# A nanobody on an MRH domain

The surface this nanobody covered was a patch of strands and neighbouring loops, with aromatic rings lying among charged side chains. It belonged to an MRH domain of the human cation-independent mannose-6-phosphate receptor.

Target sequence: ENCTVFDSQAGFSFDLSPLTKKNGAYKVETKKYDFYINVCGPVSVSPCQPDSGACQVAKSDEKTWNLGLSNAKLSYYDGMIQLNYRGGTPYNNERHTPRATLITFLCDRDAGVGFPEYQEEDNSTYNFRWYTSYACPE

Starting nanobody: EVQLVESGGGLVQPGRSLTLSCAASGFEIDDYTMGWYRQAPGKQRELVAAITESGTYLADSVKGRFTISRDNAKNSIYLQMNSLRPEDTALYYCAARFKGTYQYYWGQGTQVTVSS

This is the structural model for those sequences.
């Protein structure tokens, strides 16, 4: 809903609400999986659980994982705007670690809206980079 | 020197197909985020499709109709455009960005016109 964050040191405010899809998601296809991601709102895609901020679907059998709940707010860290969806489908491990998604937004004045670029799954977190003009100060 | 050259545009009727090609020189596309953008008259440039080392992205407006691919041996990317509609009419640009940087390289564009 309110998709903003404030850099208190520089005094800049950032608004990423233009990246929010009110219906649907950004789909990123990889060799084995489709990823569905939204910004400051849930993905609205048939196989994904309600309230997912990000969702993973296996191409082989359409098995689906929630990669973190959409109830997260933007944060500002080390010069970067981040969105961390938490509380996703647990791994089948001893700790039942919940899946999470970290989206790092980077200023690129030529990118327009941009798109999410899948990086890696590391430490139970699915990492994306997103170059966008909306992450630029001004 | 870095260069991107698009080809394959033209005038086609609705419902038909086109394949756009982008040949890169001066760098190897393996380590770049490659993409197709389009700009219709009076509108802002928009991303159509992108391909990285780890995956692809298609804009909602073209999902199910367009496919992006790459051929590292030919140092080229392609956009297969099926079921073309009049609203796909635009100048289509190839773009490249080295992963982890903010610098884009752009081609000159190739015109696609979909008209009955």
């Amino acid at each position: 809903e309110n998709c903003t964050v404030f850099d208190s040191q520089a005094g800049f405010s950032f608004d990423l609400s233009p990246l929010t899809k009110k219906n649907g998601a950004y789909k990123v296809e990889t060799k084995k999986y489709d990823f569905y991601i939204n910004v400051c709102g849930p993905v609205s895609v048939s196989p994904c659980q309600p309230d997912s901020g990000a969702c993973q679907v296996a191409k082989s059998d359409e098995k689906t994982w929630n990669l973190g709940l959409s109830n997260a707010k933007l944060s500002y860290y080390d010069g970067m705007i981040q969105l961390n969806y938490r509380g996703g489908t647990p791994y089948n491990n001893e700790r039942h670690t919940p899946r999470a998604t970290l989206i790092t937004f980077l200023c690129d004045r030529d990118a327009g809206v941009g798109f999410p670029e899948y990086q890696e799954e590391d430490n139970s977190t699915y990492n994306f980079r997103w170059y966008t003009s909306y992450a630029c100060p001004e | 020197e870095v260069q991107l050259v698009e080809s394959g545009g033209g005038l086609v009727q609705p419902g038909r197909s086109l394949t756009l090609s982008c040949a890169a020189s001066g760098f190897e596309i393996d380590d770049y985020t490659m993409g197709w953008y389009r700009q219709a008259p009076g509108k802002q440039r928009e991303l159509v499709a992108a391909i990285t080392e780890s995956g692809t992205y298609l804009a909602d407006s073209v999902k199910g109709r367009f496919t992006i691919s790459r051929d590292n041996a030919k140092n080229s990317i392609y956009l297969q455009m099926n079921s073309l509609r009049p609203e796909d009419t635009a100048l289509y640009y190839c773009a490249a960005r080295f992963k982890g940087t903010y610098q884009y390289y752009w081609g000159q564009g190739t015109q696609v016109t979909v008209s009955s």

Every structure here was predicted, and every verdict on binding was computed from those models rather than measured. Numbering ran sequentially along each chain, without an antibody scheme.

At the start, the binder's Thr33, Leu47, Ala50 and Tyr57 gathered around the target's Phe115. Its Thr33 and Arg97 engaged target Glu117, and its Asp60 paired with target Lys21. Each round altered the best design so far, the incumbent.

## CDR3 and CDR2

Round one made two substitutions in CDR3: threonine 101 to serine and tyrosine 104 to serine. The threonine had grazed target Tyr131, and the tyrosine had rested on target Asp110. Predicted affinity rose, and both were kept. Ser101 still grazed Tyr131, while Ser104 hydrogen-bonded to target Asp108. Binder Arg97 gained a salt bridge to that aspartate, and binder Thr33 and Thr52 settled against target Glu117. A small hydroxyl may have suited the acidic loop, though neither substitution was tested alone.

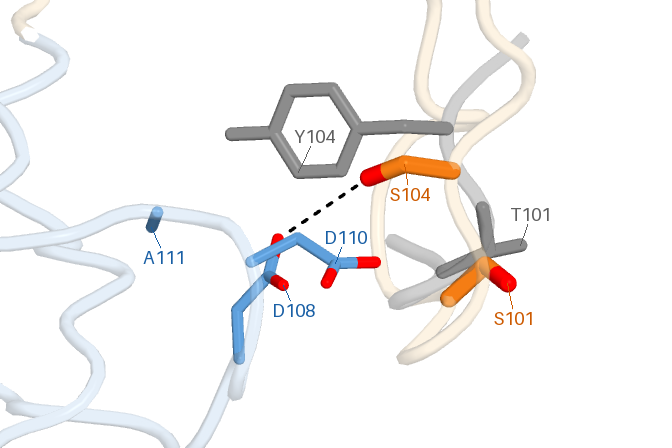
Tyrosine 104 to serine and threonine 101 to serine, with old side chains gray, new ones orange, and target Asp108, Asp110 and Ala111 blue. Throughout, dashed lines are the polar contacts of just the one model drawn; only those that persist from model to model count as bonds in the text.

Round two changed threonine 56 to lysine in CDR2, where the backbone had hydrogen-bonded to that of target Glu29. This was predicted to stabilize the complex and was carried forward. The bond survived, and the lysine also lay against Glu29, so a long, positive side chain plausibly complemented the glutamate.

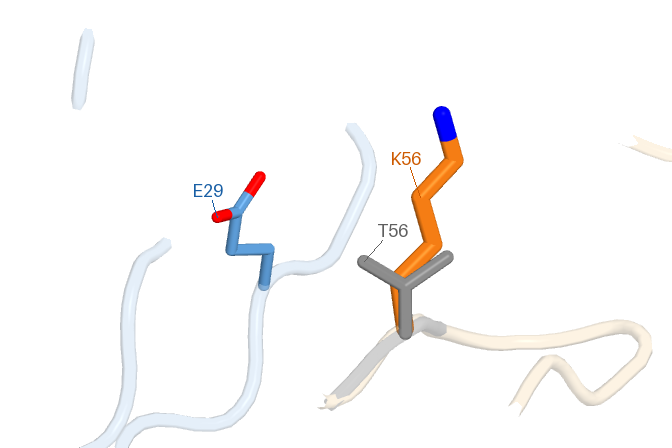
Threonine 56 to lysine, beside target Glu29.

Round three took tyrosine 102 to threonine, removing a CDR3 ring that by then leaned on target Leu106. Predicted affinity rose, making this the incumbent. Thr102 had no consistent partner on the target, so the contacts did not explain the gain.

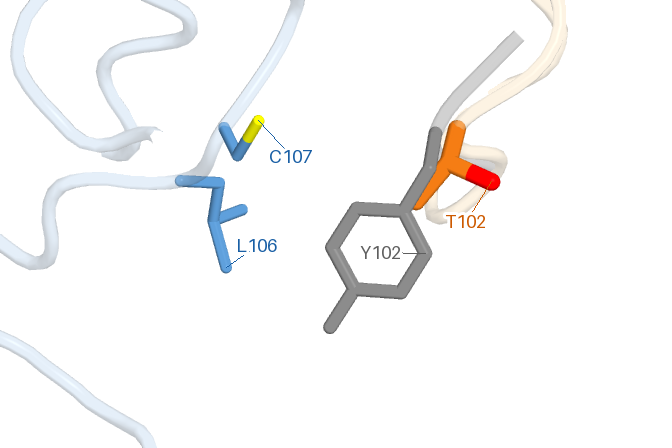
Tyrosine 102 to threonine, with target Leu106 and Cys107.

In round four the substitution was tyrosine 57 to valine, in CDR2, where the ring had sat against target Tyr26 and Phe115. Predicted affinity fell, and the incumbent stayed. Valine touched target Val28 and Phe115 but not Tyr26, and binder Gly100 lost its backbone hydrogen bond to target Tyr131. Valine was probably too short to span both rings.

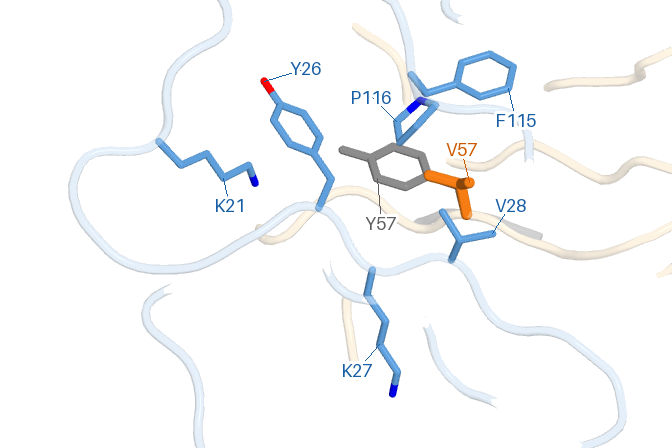
Tyrosine 57 to valine, near target Tyr26, Val28 and Phe115.

## CDR1 and the patch around the target's Phe115

Round five changed glutamate 28 to threonine, at a CDR1 position with no lasting hold on the target. Predicted affinity stayed about level, and the substitution was not kept. A few contacts shifted elsewhere, but the threonine found no partner either, which likely explained the indifference.

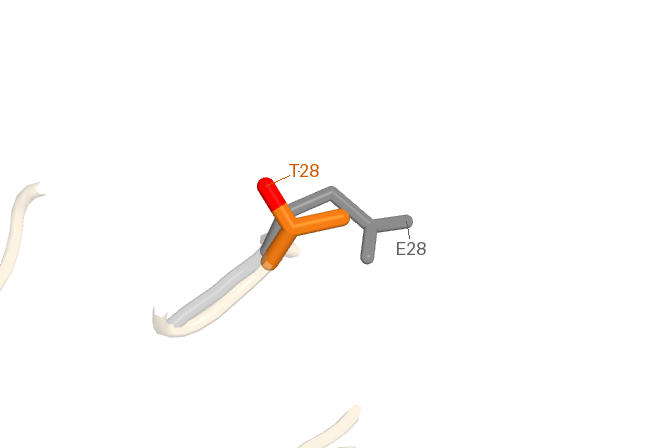
Glutamate 28 to threonine, with no target residue near enough to draw.

Round six combined lysine 56 to isoleucine with tyrosine 57 to methionine. The lysine had shared a backbone bond with target Glu29, and the tyrosine had touched target Tyr26 and Phe115. The pair was predicted to destabilize the complex and was dropped. Those contacts nevertheless persisted, with isoleucine lying against Glu29 and methionine also reaching target Pro116. The lost charge or the lost ring could have been responsible.

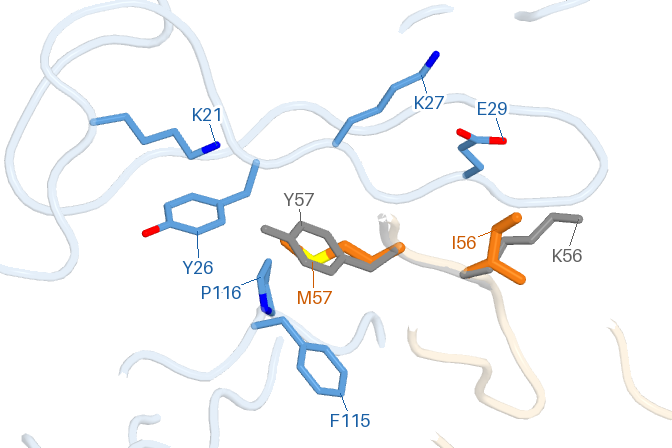
Tyrosine 57 to methionine and lysine 56 to isoleucine, with target Tyr26, Glu29, Phe115 and Pro116.

Round seven tried tyrosine 57 to tryptophan, enlarging the ring that met target Tyr26 and Phe115. Predicted affinity fell sharply, so tyrosine remained. Tryptophan touched the same two residues, leaving no obvious cause in the contacts; perhaps its bulk fitted them less comfortably.

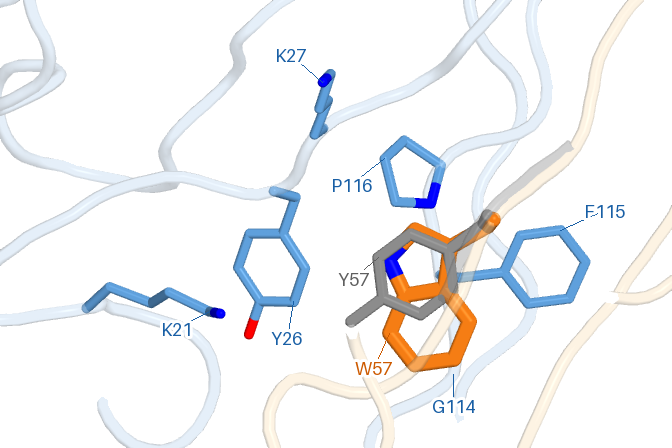
Tyrosine 57 to tryptophan, beside target Tyr26 and Phe115.

Round eight paired threonine 33 to tryptophan, in CDR1, with serine 54 to valine, in CDR2. The threonine had touched target Phe115 and hydrogen-bonded to target Glu117, while the serine had bonded to the backbone of target Tyr118. Predicted affinity fell steeply, and both were discarded. The nanobody could no longer be placed reliably, so no new contacts could be read. Crowding by tryptophan was a reasonable guess, but its effect was not isolated.

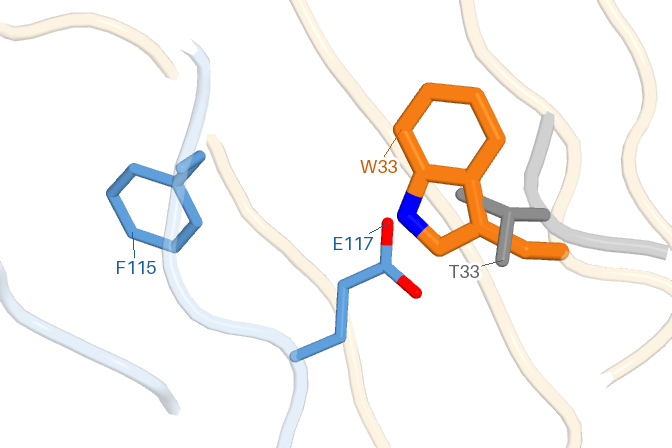
Threonine 33 to tryptophan, with target Phe115 and Glu117.

## The strands bearing the target's Tyr118 and Tyr131

Round nine brought serine 54 to tyrosine and serine 104 to alanine. The first serine had bonded to the backbone of target Tyr118; the second, in this comparison, only brushed target Asp108. Together they were predicted to destabilize the complex, and neither was retained. Ala104 still brushed Asp108, and Tyr54 merely skimmed target Glu29 through Lys31, Tyr118 and Gln119. Binder Arg97 lost its salt bridge to target Glu117, and binder Gly100 its bond to target Tyr131. Glancing contacts seemed a poor exchange for those polar links.

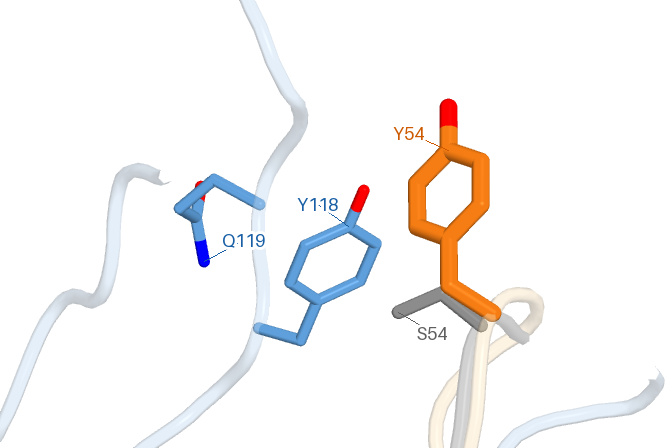
Serine 54 to tyrosine, near target Tyr118 and Gln119.

Round ten joined lysine 56 to isoleucine and tyrosine 57 to asparagine, at the positions facing target Glu29, Tyr26 and Phe115. A large fall in predicted affinity left the incumbent in place. Ile56 preserved the backbone bond. Asn57 touched Phe115 and bonded to the backbone of target Pro116 but gave up Tyr26, and binder Gly100 again lost its bond. The new hydrogen bond apparently could not make up for these losses.

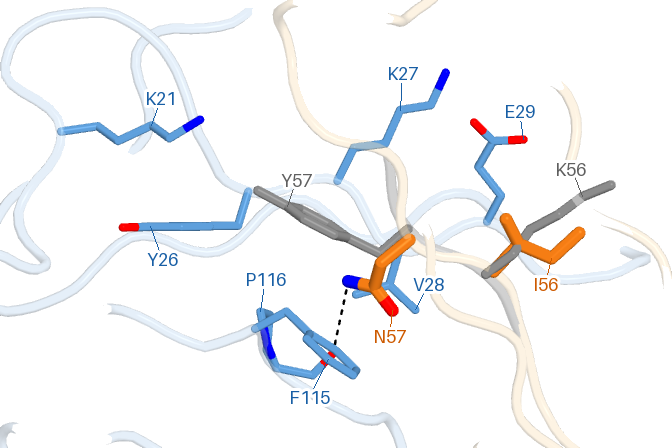
Tyrosine 57 to asparagine and lysine 56 to isoleucine, with target Tyr26, Glu29, Phe115 and Pro116.

Round eleven changed glycine 100 to aspartate, where the CDR3 backbone bonded to target Tyr131. Predicted affinity hardly moved, and glycine stayed. Aspartate kept the bond and added a salt bridge to target Arg129. However, binder Arg97 lost its bridge to target Asp108 and some packing disappeared elsewhere, so gains and losses may have cancelled.

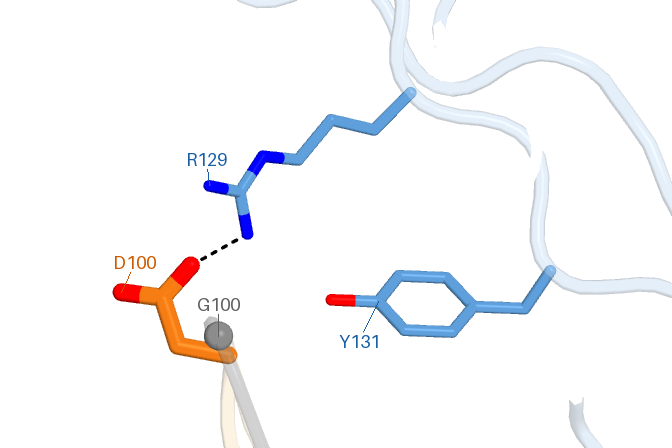
Glycine 100 to aspartate, beside target Arg129 and Tyr131.

Round twelve introduced threonine 33 to tyrosine and tyrosine 57 to glutamine. Both old residues had touched target Phe115, with the threonine also holding target Glu117 and the tyrosine target Tyr26. The combination was predicted to destabilize the complex greatly and was set aside. Tyr33 lay against Glu117 without a hydrogen bond, while Gln57 met the target's Val28, Phe115 and Pro116 backbone. The nanobody shifted, gaining contacts elsewhere but losing old ones at its Ala50, Ser54 and Gly100. Altering two neighbours of Phe115 may have unseated it.

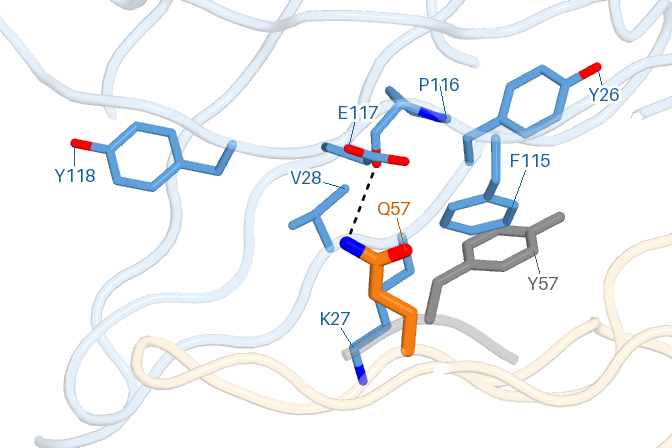
Tyrosine 57 to glutamine, near target Tyr26, Val28, Phe115 and Pro116.

Round thirteen took serine 54 to leucine, replacing the residue bonded to the backbone of target Tyr118. Predicted affinity rose, and leucine entered the incumbent. It traded that bond for packing against target Tyr118 and Gln119, while binder Lys56 lay against target Glu29. Burying a medium-sized nonpolar side chain probably outweighed the lost bond.

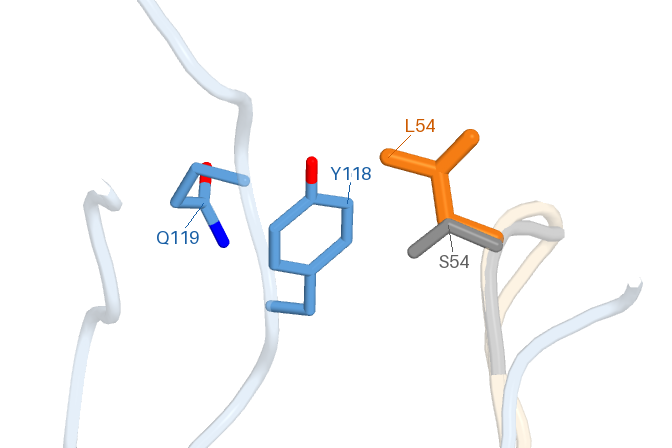
Serine 54 to leucine, with target Tyr118 and Gln119.

## The aromatic patch and its acidic neighbours

Round fourteen tested tyrosine 57 to asparagine alone, at the contact with target Tyr26 and Phe115. Predicted affinity fell a long way, and the incumbent held. Asparagine touched target Val28 and Phe115 and bonded to the backbone of target Pro116, but missed Tyr26. Binder Thr33 also came off Phe115, and framework contacts rearranged around target Asp110. This suggested that the ring helped seat the wider interface.

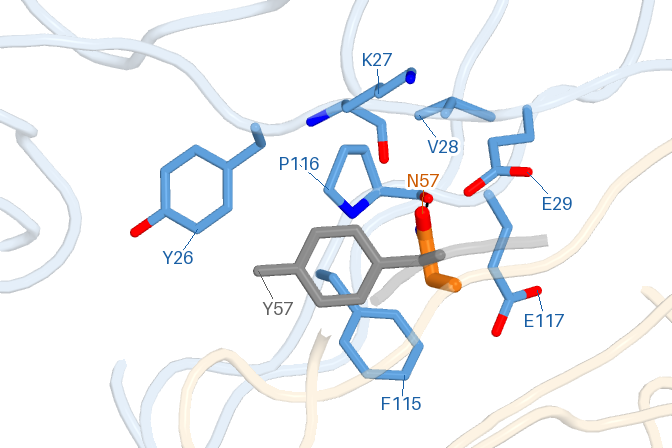
Tyrosine 57 to asparagine, among target Tyr26, Val28, Phe115 and Pro116.

Round fifteen changed arginine 97 to phenylalanine in CDR3. The arginine had formed salt bridges with target Asp108 and Glu117 while resting on target Tyr131. The substitution was predicted to destabilize the complex severely and was rejected. No trustworthy binding arrangement emerged, presumably because a neutral ring could not satisfy the acidic side chains.

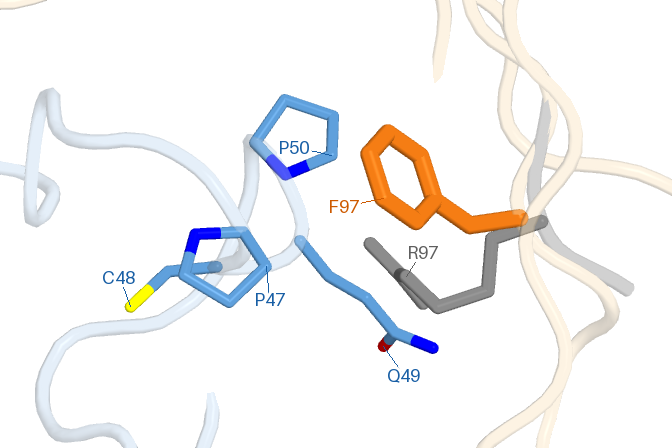
Arginine 97 to phenylalanine, with the old binder laid onto the new pose near target Pro47, Cys48, Gln49 and Pro50.

Round sixteen applied lysine 56 to isoleucine and tyrosine 57 to asparagine to the incumbent carrying Leu54. The old residues had engaged target Glu29, Tyr26 and Phe115. Predicted affinity fell heavily, and neither was adopted. Ile56 kept only the backbone bond, and Asn57 stayed on Phe115 but exchanged Tyr26 for the backbone of target Pro116. Judging from round fourteen, asparagine alone could have caused such a fall.

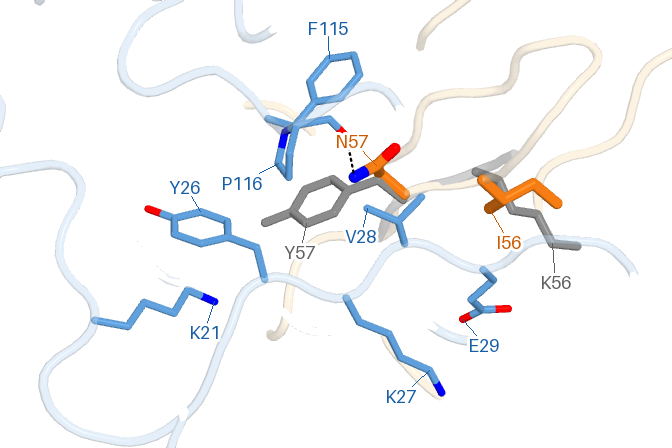
Tyrosine 57 to asparagine and lysine 56 to isoleucine, near target Tyr26, Glu29, Phe115 and Pro116.

Round seventeen coupled tyrosine 57 to asparagine with serine 101 to arginine. The tyrosine had lain on target Tyr26 and Phe115, and the serine had just reached target Tyr131. This was predicted to destabilize the complex strongly, leaving the incumbent unchanged. Arg101 made a backbone hydrogen bond to Tyr131, and Asn57 bonded to the backbones of target Lys27 and Pro116. Yet the Tyr26 contact vanished and binder Thr33 left Phe115, so extra hydrogen bonds again seemed unable to replace the ring.

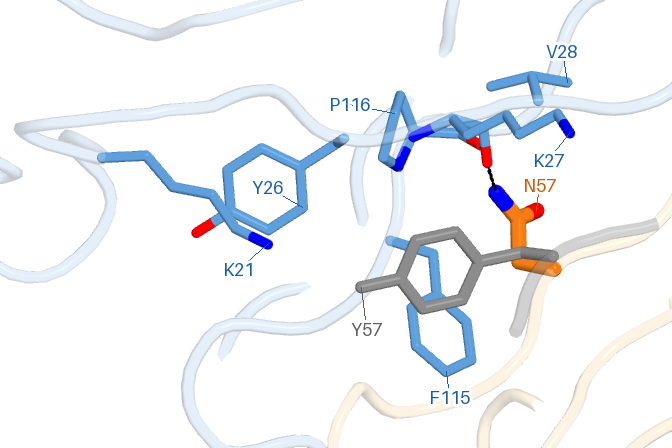
Tyrosine 57 to asparagine, with target Tyr26, Lys27, Phe115 and Pro116.

## The whole interface

The best design came from round thirteen and carried Leu54, Lys56, Ser101, Thr102 and Ser104. Its predicted affinity was far above the start's, and its interface was modelled with confidence.

Final nanobody: EVQLVESGGGLVQPGRSLTLSCAASGFEIDDYTMGWYRQAPGKQRELVAAITELGKYLADSVKGRFTISRDNAKNSIYLQMNSLRPEDTALYYCAARFKGSTQSYWGQGTQVTVSS

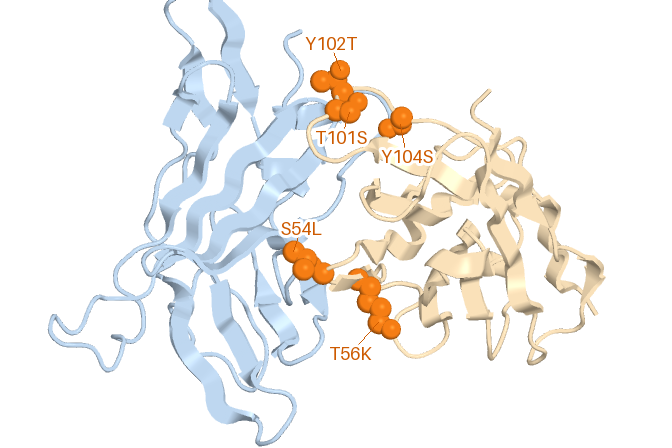
The final complex, with the target pale blue, the binder pale orange and side chains that differ from the start as orange spheres.

The predictions favored a binder that surrounded the target's Phe115 with Thr33, Leu47, Ala50 and Tyr57. Position 57 called for tyrosine, which also reached target Tyr26; every design with an aliphatic, amide or larger aromatic side chain there fared worse. They also favored a positive Arg97 between target Asp108 and Glu117, with the small Thr33 hydrogen-bonding to the latter.

Around that core, they preferred a medium nonpolar side chain at binder position 54, lysine at 56 beside target Glu29, and small hydroxyl residues at 101, 102 and 104, although the serines arrived together and the gain at 102 went unexplained. They argued against an uncharged ring at 97, against trading the packing of Tyr57 for hydrogen bonds and, from paired substitutions only, against bulky rings at 33.